Designing an antibody Fv against a bacterial carrier domain

The target was a bacterial carrier domain-containing protein, possibly a single domain of it.

Target sequence: MTDAQKTAALEIMDLFKQAIWEVDQKQLDDLELNHQISSLGIDSVAMLEVIGFLEDELEIHLPDEMLANVKTVGDLAMAVSKVRAAA

Starting Fv, with heavy (H:) and light (L:) chains each numbered sequentially and target residues left unprefixed: VH: EVQLVESGGGLVQPGGSLRLSCATSGYDSKFGAIHWVRQAPGKGLEWVASILRLDSRTNYNQRFKGRFTISLDKSKRTAYLQMNSLRAEDTAVYYCASGLTGAFDYWGQGTLVTVSS VL: DIQMTQSPSSLSASVGDRVTITCRASQSLYRQLRNRLHWYQQKPGKAPKVLISYASTLQSGVPSRFSGSGSGTDFTLTISSLQPEDFATYYCQHSYDPPPTFGQGTKVEIK

The predicted pose of the binder on its target:
Amino acid sequence: MTDAQKTAALEIMDLFKQAIWEVDQKQLDDLELNHQISSLGIDSVAMLEVIGFLEDELEIHLPDEMLANVKTVGDLAMAVSKVRAAA
Amino acid sequence: EVQLVESGGGLVQPGGSLRLSCATSGYDSKFGAIHWVRQAPGKGLEWVASILRLDSRTNYNQRFKGRFTISLDKSKRTAYLQMNSLRAEDTAVYYCASGLTGAFDYWGQGTLVTVSS
Amino acid sequence: DIQMTQSPSSLSASVGDRVTITCRASQSLYRQLRNRLHWYQQKPGKAPKVLISYASTLQSGVPSRFSGSGSGTDFTLTISSLQPEDFATYYCQHSYDPPPTFGQGTKVEIK
Repeated sequence: MTDAQKTAALEIMDLFKQAIWEVDQKQLDDLELNHQISSLGIDSVAMLEVIGFLEDELEIHLPDEMLANVKTVGDLAMAVSKVRAAA
Repeated sequence: EVQLVESGGGLVQPGGSLRLSCATSGYDSKFGAIHWVRQAPGKGLEWVASILRLDSRTNYNQRFKGRFTISLDKSKRTAYLQMNSLRAEDTAVYYCASGLTGAFDYWGQGTLVTVSS
Repeated sequence: DIQMTQSPSSLSASVGDRVTITCRASQSLYRQLRNRLHWYQQKPGKAPKVLISYASTLQSGVPSRFSGSGSGTDFTLTISSLQPEDFATYYCQHSYDPPPTFGQGTKVEIK
């Protein structure tokens, strides 16, 4: 991951934390790019709404096949960055 | 408490230009979009343009393509709508609006633009 | 672009009446478990105010007599017992993708 890619990923992680707060009223401390999304204590219904929040804020649509390959916070950030670059 | 305040409206002749300002305050987040929405007298709401606060990506209503430009000065926390080649049908109240999602949670009071000879 | 069609364009009703306003989108607004459809109230001389987000989520401070329903392309705003302060024009708006568009509005007059 380049320095520019890491900077962009950290900004997307900040939006992800805000999305979780808006959807699930959960404040996450010390989130890192290598953290597993499945370990954040957020059920799959809430996570889809969080994804929808990201899509709405960034004016993008994340394909289901891309989301299926996302495991970490960093994976999500990279998927978002890829779609934003193509838009 | 988020506040949006429009300014820059007034009377202008057809073919003229105006720049509208939307001063924002009370935001704790660098996310969200600033939108311009207009309403001609006695008519409905019409979306004009938007700018994302994060990366300044813009979108425009194609009806105004090439005549209106949205911009954002992050240091002044102010969005602008530059309107050129104005026509009588551009007469409207211009609102700025914002939110973190696609709903417009916050609106300014509006600024009246009148395009007349 | 997604077109939004409201019905009726205007209506008159008495205090206490149940009022329904419909909004139809030219394509589905459903994505990631929510409908990207929002309802606004606008009183004369004032900016619009969001009443309902995501088809059915009532905004803070909005009276419970307002409710929203529907999914996909068809949506309804309901006022269960019309009050004198509900005289206004109501708009739907989608946020599915840019450009967002508004319905043409529904003017509600109190008899």

All structures and binding outcomes here were predicted by computation, and none was measured.

The first variant, L:R36→Y in CDR-L1, greatly decreased predicted affinity. The arginine had packed against D56 on a target helix, formed a salt bridge with it, and hydrogen-bonded to the backbone of G52. With tyrosine, the complex could not be modelled reliably. A neutral ring cannot supply the charge that complements an aspartate, which probably explained the loss. The starting design remained the current lead.

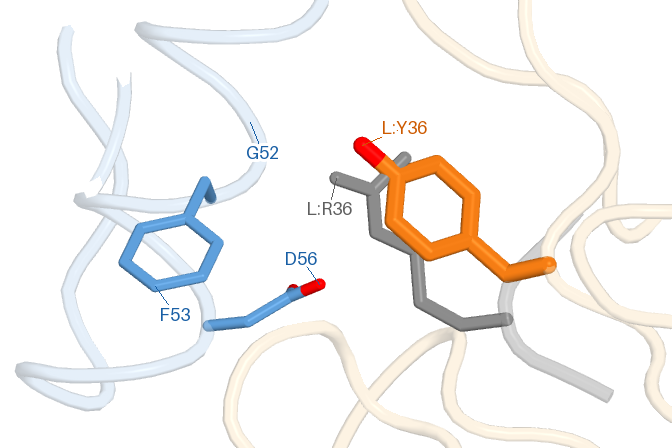
L:R36→Y beside G52, F53 and D56, with the old side chain gray, the new one orange and target residues blue. These views use one predicted model apiece and draw its polar contacts as dashes; the text follows the consensus of the predictions, so the two can differ.

H:S29→V + H:G32→S, both in CDR-H1, underperformed the current lead in silico. H:S29 had only grazed Q18, and valine made no lasting contact. The backbone of H:G32 had hydrogen-bonded to E57, whereas serine merely brushed that residue. Glycine may have allowed a close approach that a side chain hindered, although the substitutions were not tested separately. Both were dropped.

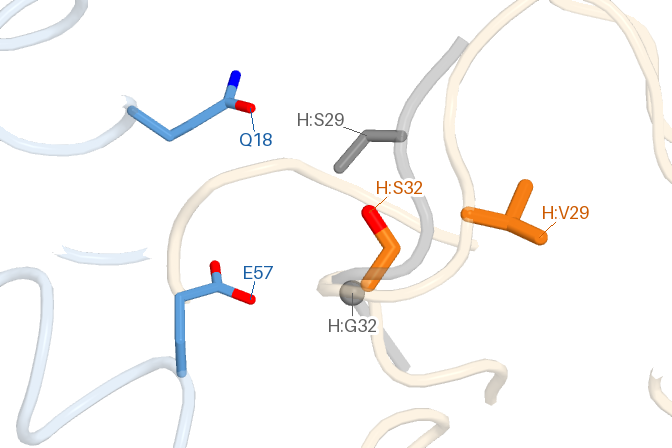
H:S29→V + H:G32→S near Q18 and E57.

H:D55→Q in CDR-H2 left predicted affinity about the same. The aspartate had formed a salt bridge with R84. Glutamine instead packed against R84 and hydrogen-bonded to it and to the L58 backbone, while other contacts came and went in both chains. A neutral polar group could apparently stand in for the charge here, but the current lead kept its aspartate.

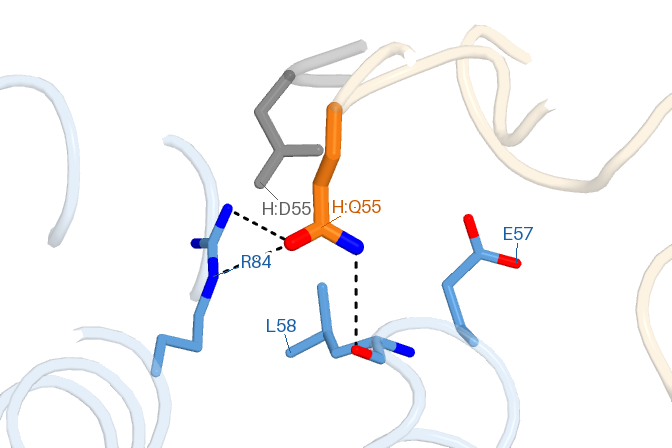
H:D55→Q with E57, L58 and R84.

With H:L54→D + H:R57→Q, also in CDR-H2, the modelled interaction got weaker. The new aspartate formed a salt bridge with R84, which leucine had hardly reached. However, glutamine lost the hydrogen bond from H:R57 to the L58 backbone, and H:L52 stopped packing against L58. Loosening this edge of the interface may have cost more than the new charge pair returned. The pair was discarded.

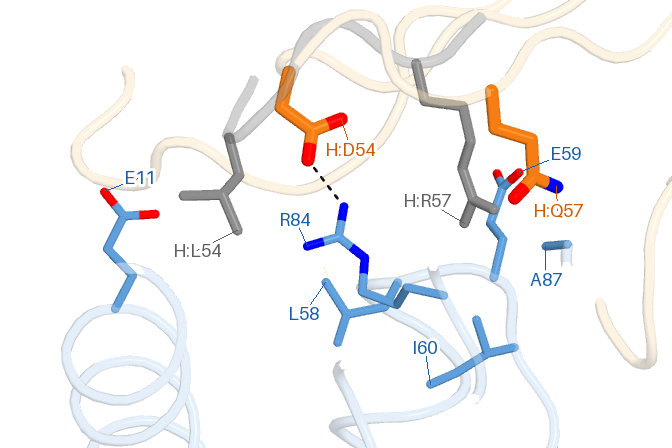
H:L54→D + H:R57→Q among E11, L58, E59 and R84.

H:F31→V + L:L33→F, in CDR-H1 and CDR-L1, was computed to be unfavorable. The ring of H:F31 had spanned D14, L15 and E57, while the smaller valine reached only L15. Its neighbors H:K30 and H:G32 also lost their bonds to D14 and E57. On the light chain, phenylalanine kept the leucine's contact with V45 but traded L48 for E49. The shrunken heavy-chain contact was a plausible cause, though either substitution could have contributed, and neither was kept.

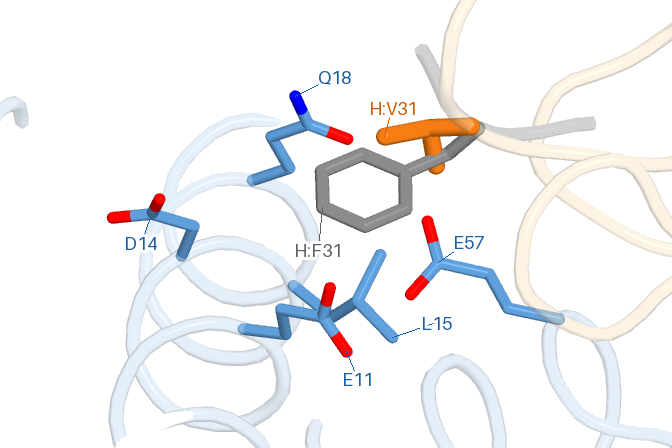
H:F31→V facing D14, L15 and E57.

L:R31→K in CDR-L1 was predicted to destabilize the complex. Arginine had formed salt bridges with E55 and D56, packed against E55 and H61, and hydrogen-bonded to H61. Lysine retained only the bridge to D56, and nearby light-chain contacts loosened. Since the charge was unchanged, the difference probably lay in arginine's broad, flat guanidinium group, which can engage several partners at once. Arginine stayed.

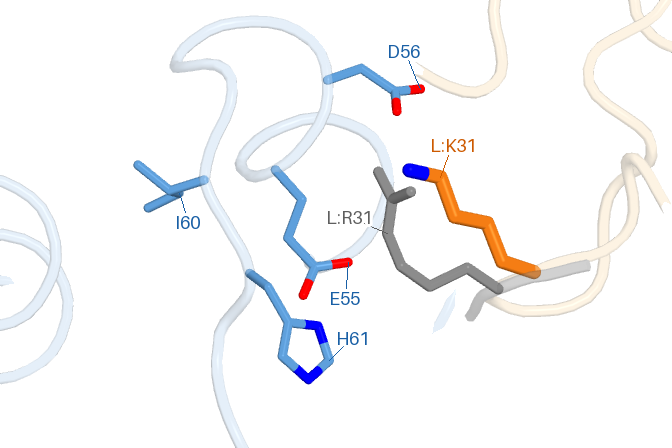
L:R31→K beside E55, D56 and H61.

H:S29→N + H:L52→A, in CDR-H1 and CDR-H2, increased predicted affinity. Asparagine packed against Q18, which serine had only skimmed. Alanine gave up the leucine's packing on L58 and E59, but H:R57 took over those contacts and hydrogen-bonded to the E57 backbone. The smaller residue may thus have made room for the arginine, though the gain could not be assigned to either substitution alone. Despite some losses, including the salt bridge from H:K30 to D14, this variant became the current lead.

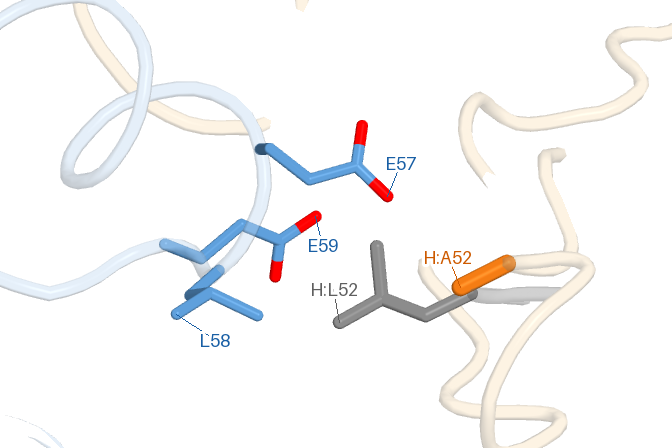
H:L52→A near E57, L58 and E59.

L:R31→Y + L:Q32→I in CDR-L1 underperformed the new lead in silico by a wide margin. L:R31 had been paired with E55 and D56, while L:Q32 had packed against G52 and E55 and hydrogen-bonded to E55. The variant yielded no trustworthy bound structure. Removing a positive charge and a hydrogen-bonding amide together likely left this acidic helix poorly complemented, and the pair was set aside.

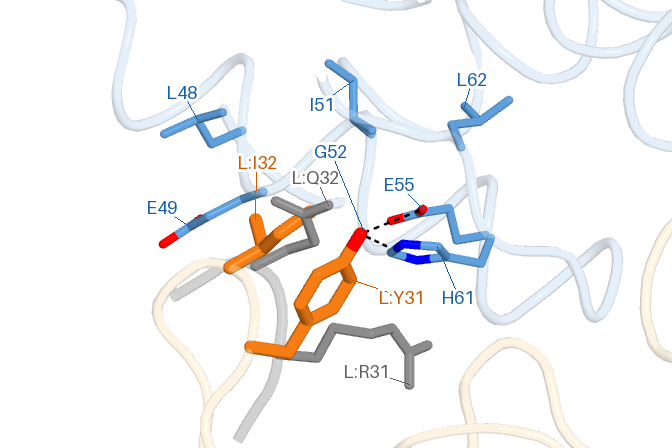
L:R31→Y + L:Q32→I with G52, E55 and H61.

L:R34→V, in the same loop, was computed to be strongly unfavorable. Arginine had lain against E49 and formed a salt bridge with it, and with valine the binding arrangement became uncertain. Valine is short, branched and uncharged, so the loss could have reflected reach, charge or an altered loop shape. The current lead retained L:R34.

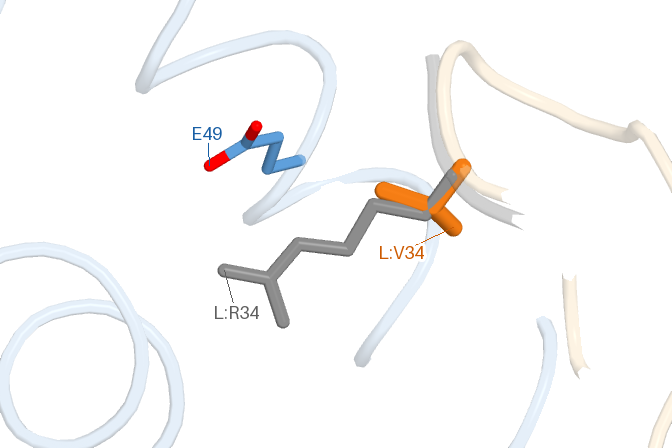
L:R34→V near E49, with the variant overlaid on the earlier design's pose.

L:R31→K was then tried in the current lead, and predicted affinity decreased sharply. Arginine here had bridged to E55 and D56 and rested against H61, whereas the lysine variant could not be placed on the target with confidence. The penalty exceeded that in the starting design, for reasons the contacts did not reveal. Both results suggested that positive charge alone was insufficient, and arginine was again kept.

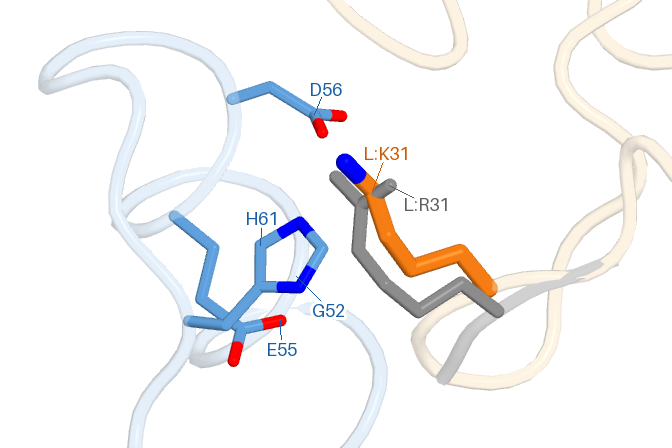
L:R31→K near E55, D56 and H61, superimposed on the earlier design's pose.

For H:F31→K + L:Y54→H, in CDR-H1 and CDR-L2, the modelled interaction became much weaker. H:F31 had covered D14, L15 and E57, while L:Y54 by now made only glancing contact with D56. No dependable model of the complex emerged. Lysine might seem suited to the acidic neighbors, but it offers L15 no broad nonpolar face. That reading agreed with the earlier valine variant, although both included a second substitution. The current lead was unchanged.

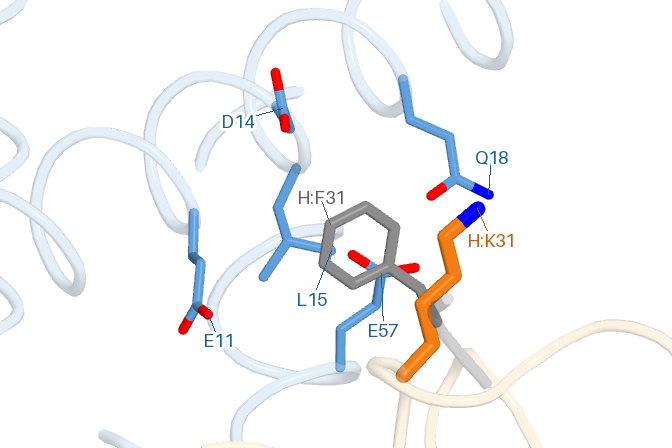
H:F31→K among D14, L15 and E57.

H:T101→A in CDR-H3 was predicted to stabilize the complex. In the current lead, threonine had made only faint contact with E22 and F53. Alanine packed against F53, and its backbone hydrogen-bonded to E57. Removing the branched side chain probably let the loop settle closer to the target helix. The substitution was carried forward.

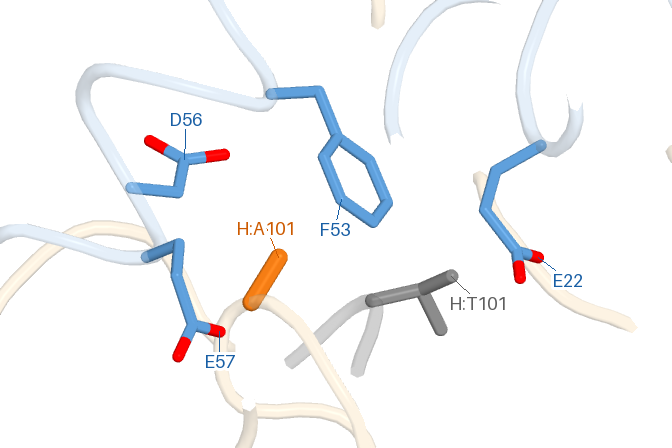
H:T101→A beside E22, F53 and E57.

L:Q32→R + L:L33→G in CDR-L1 outperformed that lead in silico. Glutamine had packed against L48 and G52 and hydrogen-bonded to E55. Arginine extended the packing to I51 and E55, formed salt bridges with E55 and D64, and hydrogen-bonded to the L62 backbone. Its long aliphatic stem and charged tip suited a nonpolar surface bordered by acids. Meanwhile, glycine surrendered the leucine's packing on V45 and L48, and L:R31 lost its bridge to E55. The new arginine contacts likely outweighed these losses, though glycine's flexibility may also have helped. Both substitutions entered the current lead.

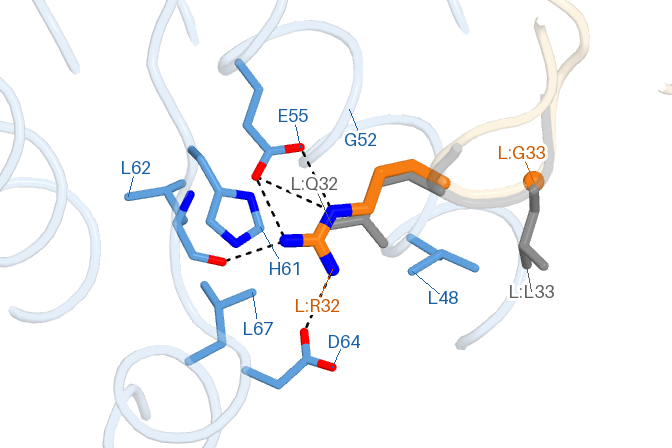
L:Q32→R + L:L33→G with L48, G52, E55, L62 and D64.

L:G33→S made essentially no difference to predicted affinity. Glycine had lightly touched L48 and E49, and serine added only an equally faint contact with V45. The loop therefore did not seem to require glycine's special flexibility, but with nothing gained, glycine stayed.

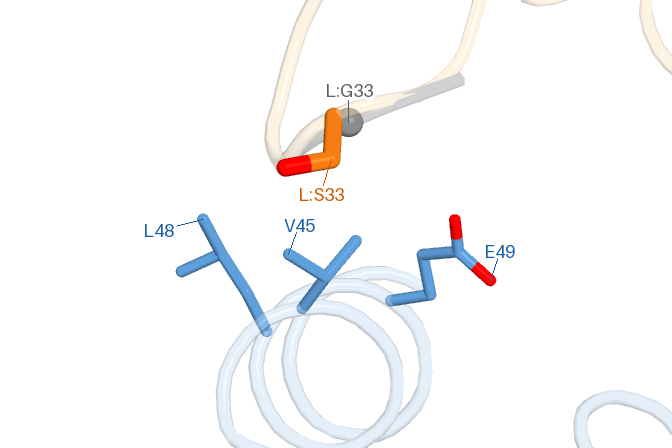
L:G33→S near V45, L48 and E49.

H:T58→A + L:R32→Y, in CDR-H2 and CDR-L1, was computed to be unfavorable. Neither residue at H:58 made sustained contact with the target. Tyrosine packed against L48, G52 and E55 and hydrogen-bonded to E55, much as glutamine once had, but lacked arginine's salt bridges and its contacts with I51 and L62. This pointed to L:R32 as the source of the loss, although an indirect effect from H:58 could not be excluded. The variant was not adopted.

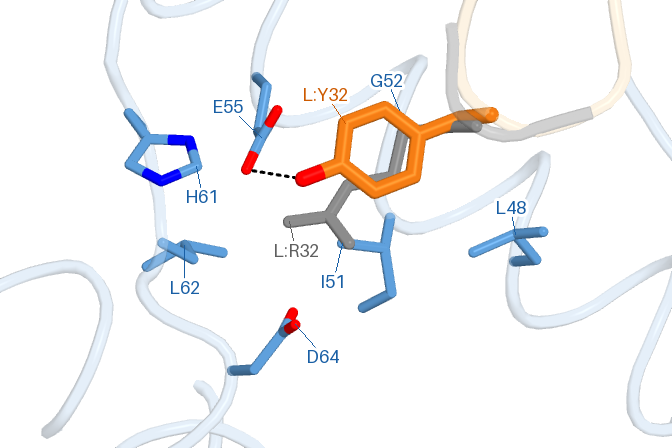
L:R32→Y among L48, I51, E55, L62 and D64.

The best design overall carried H:S29→N + H:L52→A + H:T101→A + L:Q32→R + L:L33→G. It far outperformed the starting design in silico, and its interface was predicted with confidence.

Final sequence: VH: EVQLVESGGGLVQPGGSLRLSCATSGYDNKFGAIHWVRQAPGKGLEWVASIARLDSRTNYNQRFKGRFTISLDKSKRTAYLQMNSLRAEDTAVYYCASGLAGAFDYWGQGTLVTVSS VL: DIQMTQSPSSLSASVGDRVTITCRASQSLYRRGRNRLHWYQQKPGKAPKVLISYASTLQSGVPSRFSGSGSGTDFTLTISSLQPEDFATYYCQHSYDPPPTFGQGTKVEIK

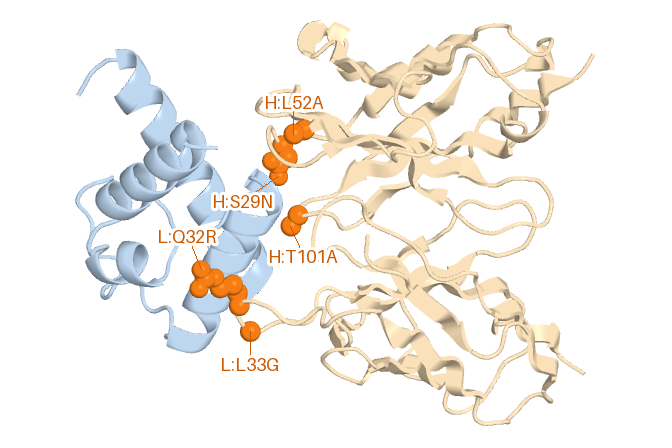
The whole final complex, with the target pale blue, the binder pale orange and side chains that differ from the start as orange spheres.

For this target, the predictions favored above all an arginine-rich CDR-L1 facing the acidic helix: L:R31 and L:R36 at D56, L:R34 against E49, and L:R32 reaching E55 and D64 across L48, I51 and G52. On the heavy chain, they favored a phenylalanine at H:31 over D14 and L15, and small residues at H:32 and H:101 whose backbones could bond to E57, with H:L100 and H:A101 covering F53. The preferred CDR-H2 had H:R57 against L58 and E59, a small residue at H:52, and aspartate or glutamine at H:55 for R84. Asparagine at H:29 accompanied a predicted gain, and glycine or serine served equally at L:33.

The predictions argued against replacing the CDR-L1 arginines with aromatic or short nonpolar residues, or even with lysine at L:31. Variants that gave up H:F31, H:G32 or H:R57 also fared worse in silico, though each carried another substitution. An added charge pair did not guarantee a predicted gain, while a smaller side chain was favored where it seemed to let the backbone or a neighbor approach the target.